# Substitutions in an antibody Fv against a DUF2285 protein

The target was a DUF2285 domain-containing protein from an unclassified Mesorhizobium.

Target sequence: MEEEAWIDNETPELAEVTPYDVAHFQTYAVLLMSEAMGLDWRKVARAILNIDAERQPERARRAWTSHLARARWLATSGCGQLQSDRLQ

Starting Fv, numbered sequentially along each chain: VH: QVQLVQSGAEVKKPGASVKVSCKASGYTFKNNLFHWVRQAPGQGLEWMGYILTRGGLTNYHQNFKDRVTMTRDTSISTAYMELSRLRSDDTAVYYCARQNLNLLTLFKFDPWGQGTTVTVSS VL: DIVMSQSPSSLSASVGDRVTITCKSSQSLFFSSLGANLLAWYQQKPGKSPKLLIYWASRRASGVPDRFSGSGSGTDFTLTISSLQPEDFATYYCQQDFPPTTFGQGTKLEIK

All structures and binding effects described here were predicted by computation, and none was measured experimentally.

## Heavy L33N + light S33R

Heavy L33N + light S33R was predicted to destabilize the complex, and the starting Fv remained the working design. Light S33 had hydrogen-bonded to target E35 and R72. Arginine formed a salt bridge with E35 but put a positive charge near R72, a plausible source of repulsion. Heavy N33 still lay against target M33, although a polar amide is a less natural partner for methionine. Either substitution could have caused the loss.

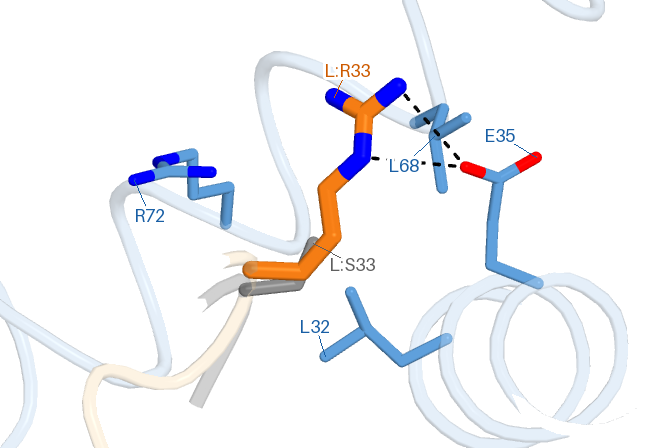
Light S33R, with the old side chain in gray, the new one in orange and target L32, E35, L68 and R72 in blue. Throughout, dashed lines are the polar contacts of just the one model drawn; the text follows the consensus of the predictions, so the two can differ.

## Heavy F29V + Y50F + L104T + light F31I

Heavy F29V + Y50F + L104T + light F31I gave a large predicted loss and was discarded. Beforehand, heavy Y50 had contacted target M37, heavy L104 had met target C79, L82 and Q83, and light F31 had covered target E35 and A36. Heavy F29 had no consistent target partner. The variant could not be placed reliably on the target, so the loss could not be traced to particular contacts.

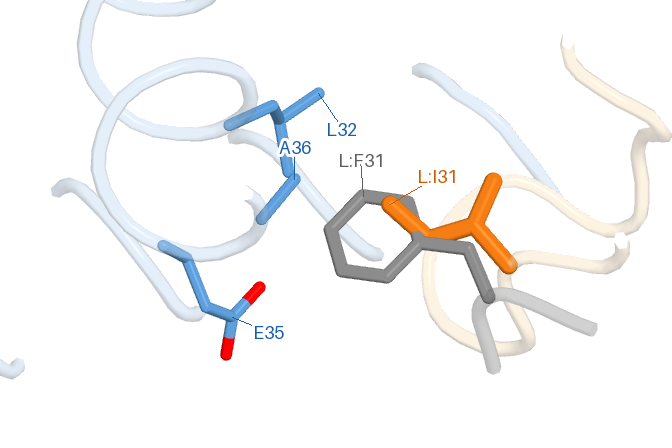
Light F31I with target L32, E35 and A36.

## Heavy N31Y + Q99M + F107I + light D97S

Heavy N31Y + Q99M + F107I + light D97S was computed to be favorable and became the working design. Heavy Y31 exchanged a hydrogen bond to target Q26 for packing against Q26 and I48. Heavy M99 settled against target M33 and M37, where glutamine had only grazed M33. Heavy I107 gave up phenylalanine's packing on target M33 and A36, and light S97 came into faint contact with target M37.

Heavy Y50 and R54 also gained hydrogen bonds to the target backbone at M37 and A47, respectively. Added nonpolar contact may have outweighed what was lost, but no substitution was tested alone.

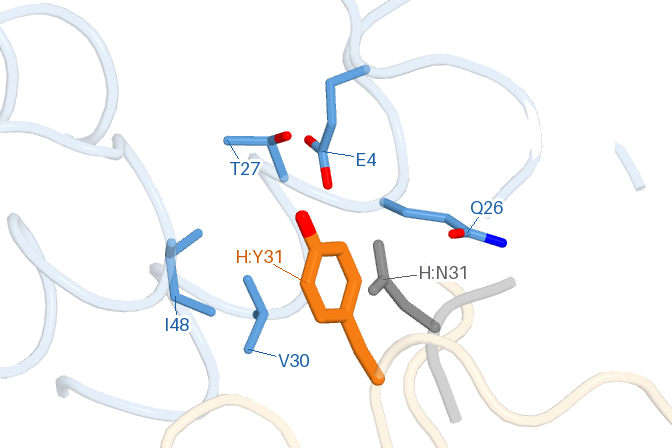
Heavy N31Y with target E4, Q26, T27, V30 and I48.

## Heavy M99V

Heavy M99V was predicted to be damaging and was not kept. Methionine had spanned target M33 and M37, whereas valine made no lasting contact with the target. Both side chains are hydrophobic, so the difference probably lay in reach.

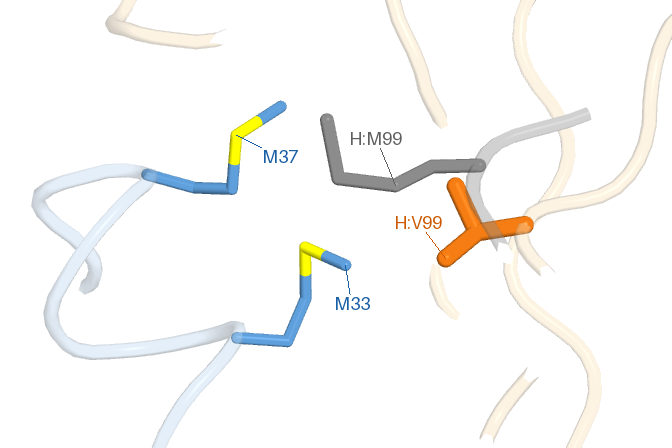
Heavy M99V with target M33 and M37.

## Light S33G

Light S33G was computed to be unfavorable, so serine stayed. Glycine lost the hydrogen bonds to target E35 and R72 and only brushed that surface. This suggested that the hydroxyl mattered: as both donor and acceptor, it can serve two oppositely charged neighbors.

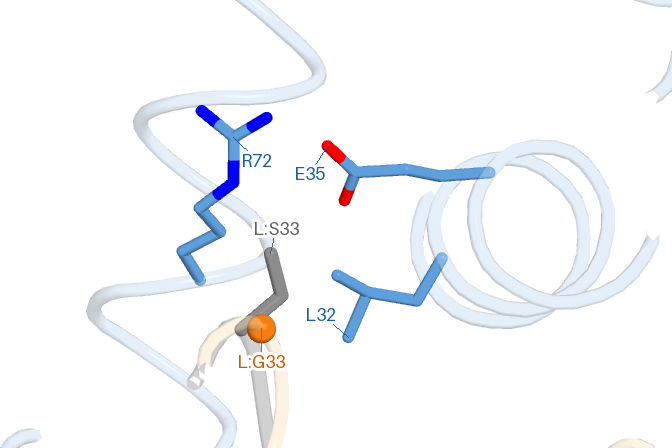
Light S33G with target L32, E35 and R72.

## Light P99Y

Light P99Y was predicted to stabilize the complex and was carried forward. Tyrosine preserved proline's contact with target M37 and added a hydrogen bond between its own backbone and that of target A36. Proline lacks an amide hydrogen, so the benefit may have come from the main chain as much as from the ring. Heavy N59 also gained hydrogen bonds to the backbone of target M37 and G38, and light F98 regained contact with target A36.

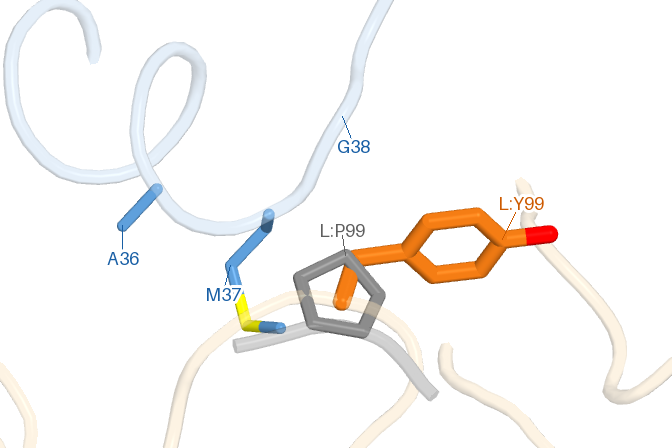
Light P99Y with target A36, M37 and G38.

## Heavy L103Y + light G35Y

Heavy L103Y + light G35Y produced a predicted loss and was dropped. Heavy L103 had nestled among target F25, Y28, A29 and L74. Tyrosine retained only Y28 of these, instead meeting target L32, A75 and L82 and hydrogen-bonding to the A71 backbone. Light position 35 skimmed target T76 with either residue. Leucine may have fitted this hydrophobic patch better, although replacing a flexible loop glycine could also have been costly.

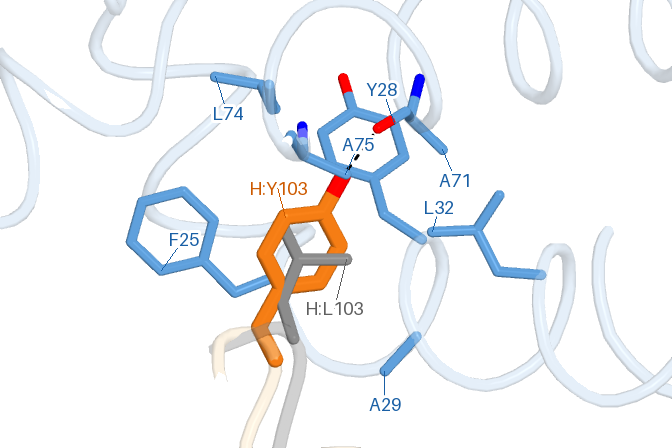
Heavy L103Y with target F25, Y28, A29, L32, A71, L74 and A75.

## Heavy L57I

Heavy L57I was predicted to be tolerated, without a gain, and leucine was retained. Leucine had contacted target L39, K43, V44 and A47, while isoleucine kept only K43. Heavy N59 also lost its hydrogen bond to the target M37 backbone. The contacts did not explain why this cost so little.

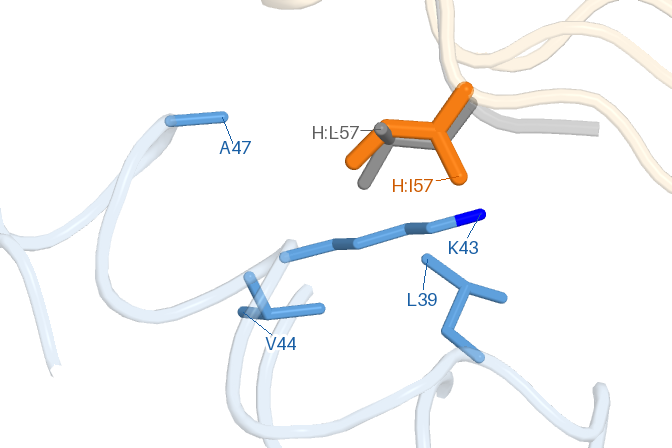
Heavy L57I with target L39, K43, V44 and A47.

## Heavy R54K

Heavy R54K was computed to be neutral and was not adopted. Arginine had hydrogen-bonded to the target A47 backbone and leaned on I48. Lysine lay against both and formed a salt bridge with target E4, while heavy K30 gained one with target E3. Either long, positive side chain appeared to suit this site near the target's acidic N-terminus.

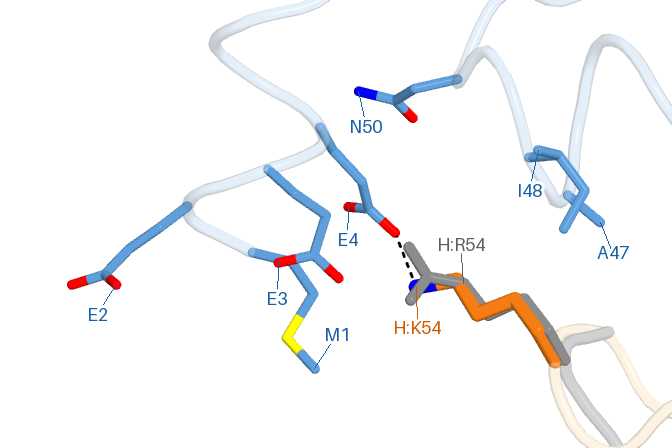
Heavy R54K with target E3, E4, A47 and I48.

## Heavy K30R + L33F + Y50M + light S97V

Heavy K30R + L33F + Y50M + light S97V made little predicted difference, leaving the working design unchanged. Heavy F33 extended its contacts from target M33 to V30 and L39. However, heavy R30 lacked lysine's salt bridge to target E4, and heavy M50 kept target L39 but lost both packing and a hydrogen bond at target M37. Light position 97 remained marginal to the interface. Gains and losses may have canceled.

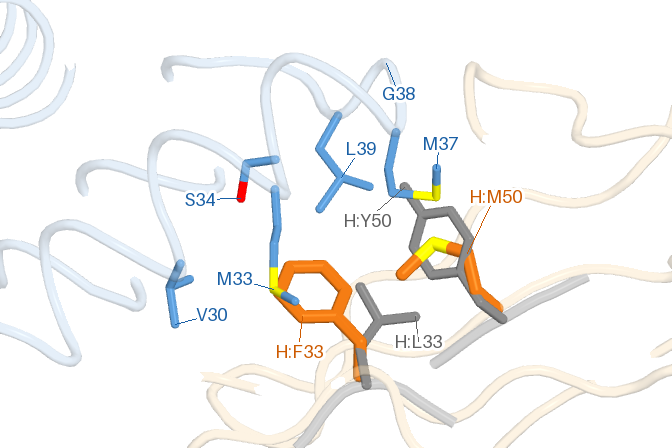
Heavy L33F + Y50M with target V30, M33, M37 and L39.

## Heavy L57V + light F98L

Heavy L57V + light F98L was predicted to destabilize the complex and was set aside. Heavy V57 held target L39 and K43 but lost V44 and A47, light L98 still met target A36, and heavy L101 lost target M33. Because heavy L57I had shed more packing without penalty, reduced contact there was an incomplete explanation. Removing the light F98 ring may have contributed.

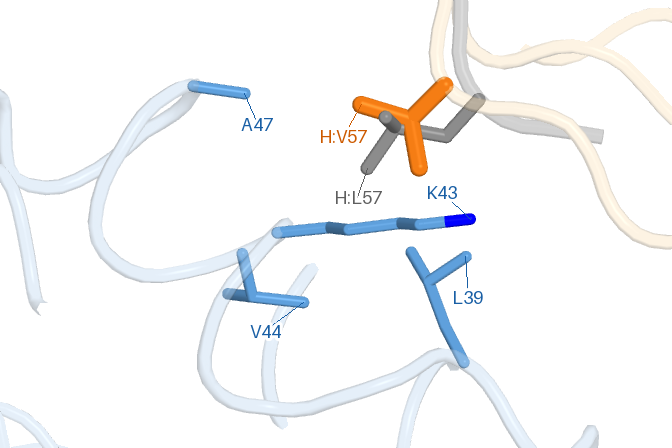
Heavy L57V with target L39, K43, V44 and A47.

## Light F31Y

Light F31Y was predicted to be tolerated but offered no advantage, so phenylalanine stayed. Tyrosine kept the ring against target E35 and A36 and added hydrogen bonds to E35 and the target L32 backbone. Those bonds may only have repaid the cost of taking the hydroxyl out of water.

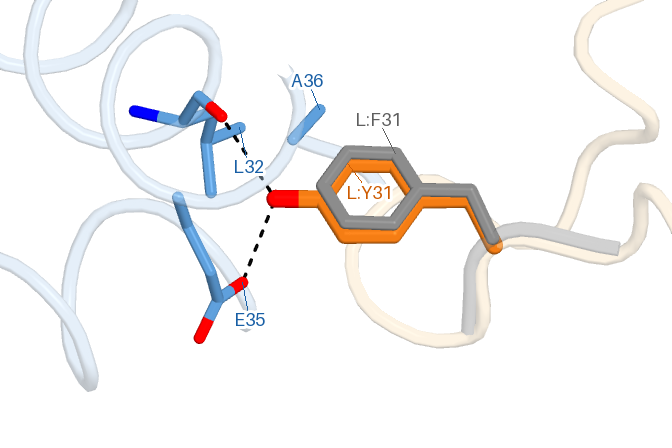
Light F31Y with target L32, E35 and A36.

## Heavy L33V + I107F

Heavy L33V + I107F was predicted to be advantageous and entered the working design. Heavy I107 had scarcely reached target A36, whereas the restored phenylalanine covered target M33, A36 and M37. Heavy V33 kept its position's contact with M33. Heavy Y50, L52 and L101 gained packing against target M33, V30 and A29, respectively, although L101 left M33 and heavy R54 lost its bond to target A47. The ring was a plausible source of the gain, but its effect was not separated from valine's.

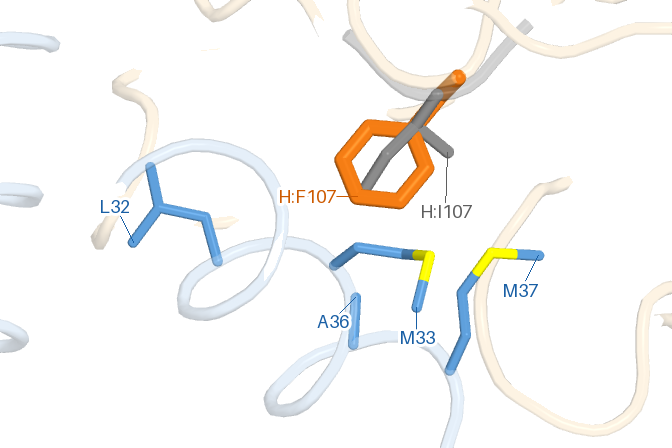
Heavy I107F with target L32, M33, A36 and M37.

## Heavy M99L

Heavy M99L was computed to be neutral, and methionine was retained. Leucine lost target M37 but, unlike valine earlier, still reached target M33. Elsewhere, heavy K30 and Y31 gained backbone hydrogen bonds to target Q26, and heavy L106 lost target M33. A nonpolar side chain long enough to meet M33 appeared sufficient.

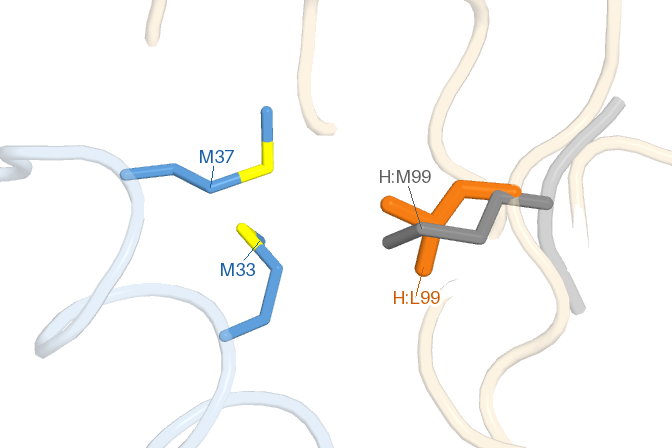
Heavy M99L with target M33 and M37.

## Heavy L106V + light R59Q

Heavy L106V + light R59Q gave neither a predicted gain nor a loss and was not carried forward. Heavy L106 had rested on target A29, L32 and M33, while valine only grazed A29. Light position 59 had no persistent target contact in either form. New packing of heavy L52 on target I48 and heavy L104 on target C79 may have compensated.

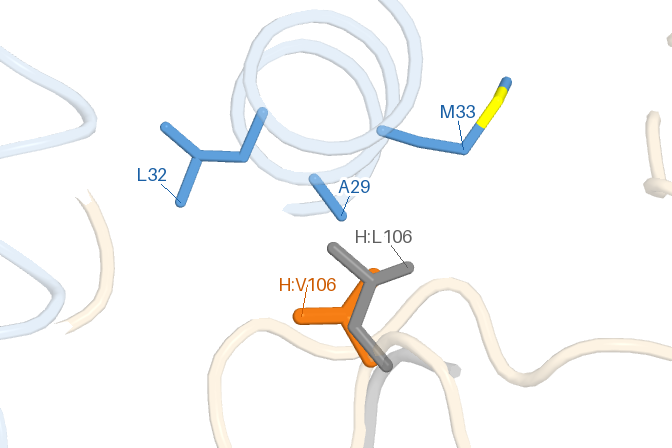
Heavy L106V with target A29, L32 and M33.

## Final design: heavy N31Y + L33V + Q99M + light D97S + P99Y

The best design was the working design reached with heavy L33V + I107F, which returned heavy position 107 to its starting residue. It showed a large predicted gain over the starting Fv, and its interface was modeled with confidence.

Final sequences: VH: QVQLVQSGAEVKKPGASVKVSCKASGYTFKYNVFHWVRQAPGQGLEWMGYILTRGGLTNYHQNFKDRVTMTRDTSISTAYMELSRLRSDDTAVYYCARMNLNLLTLFKFDPWGQGTTVTVSS VL: DIVMSQSPSSLSASVGDRVTITCKSSQSLFFSSLGANLLAWYQQKPGKSPKLLIYWASRRASGVPDRFSGSGSGTDFTLTISSLQPEDFATYYCQQSFYPTTFGQGTKLEIK

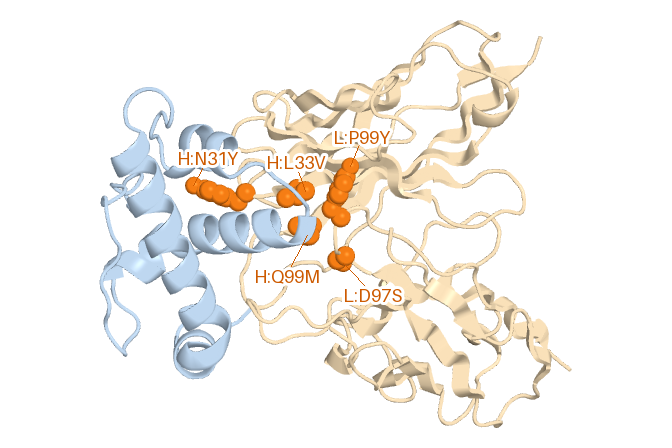
The final complex, with the target in pale blue, the binder in pale orange and side chains that differ from the start as orange spheres.

## What the predictions favored

The predictions favored hydrophobic coverage of target M33, A36 and M37, with methionine or leucine at heavy 99, accompanied by heavy V33, Y50 and F107 and light F98. Light Y99 and heavy Y50 and N59 added hydrogen bonds to the target backbone from A36 to G38. Heavy L101, L103 and L106 covered the neighboring helical surface, and heavy Y31 met target Q26. At the edges, the favored residues were serine at light 33, an aromatic ring at light 31, and positive side chains at heavy 30 and 54 near target E4.

The clearest things to avoid were a short side chain at heavy 99, glycine at light 33 and proline at light 99. Arginine near target R72, tyrosine at heavy 103 and loss of the rings at light 31 or 98 were suspect, but appeared only in combined variants. Extra hydrogen bonds alone did not reliably improve predicted binding.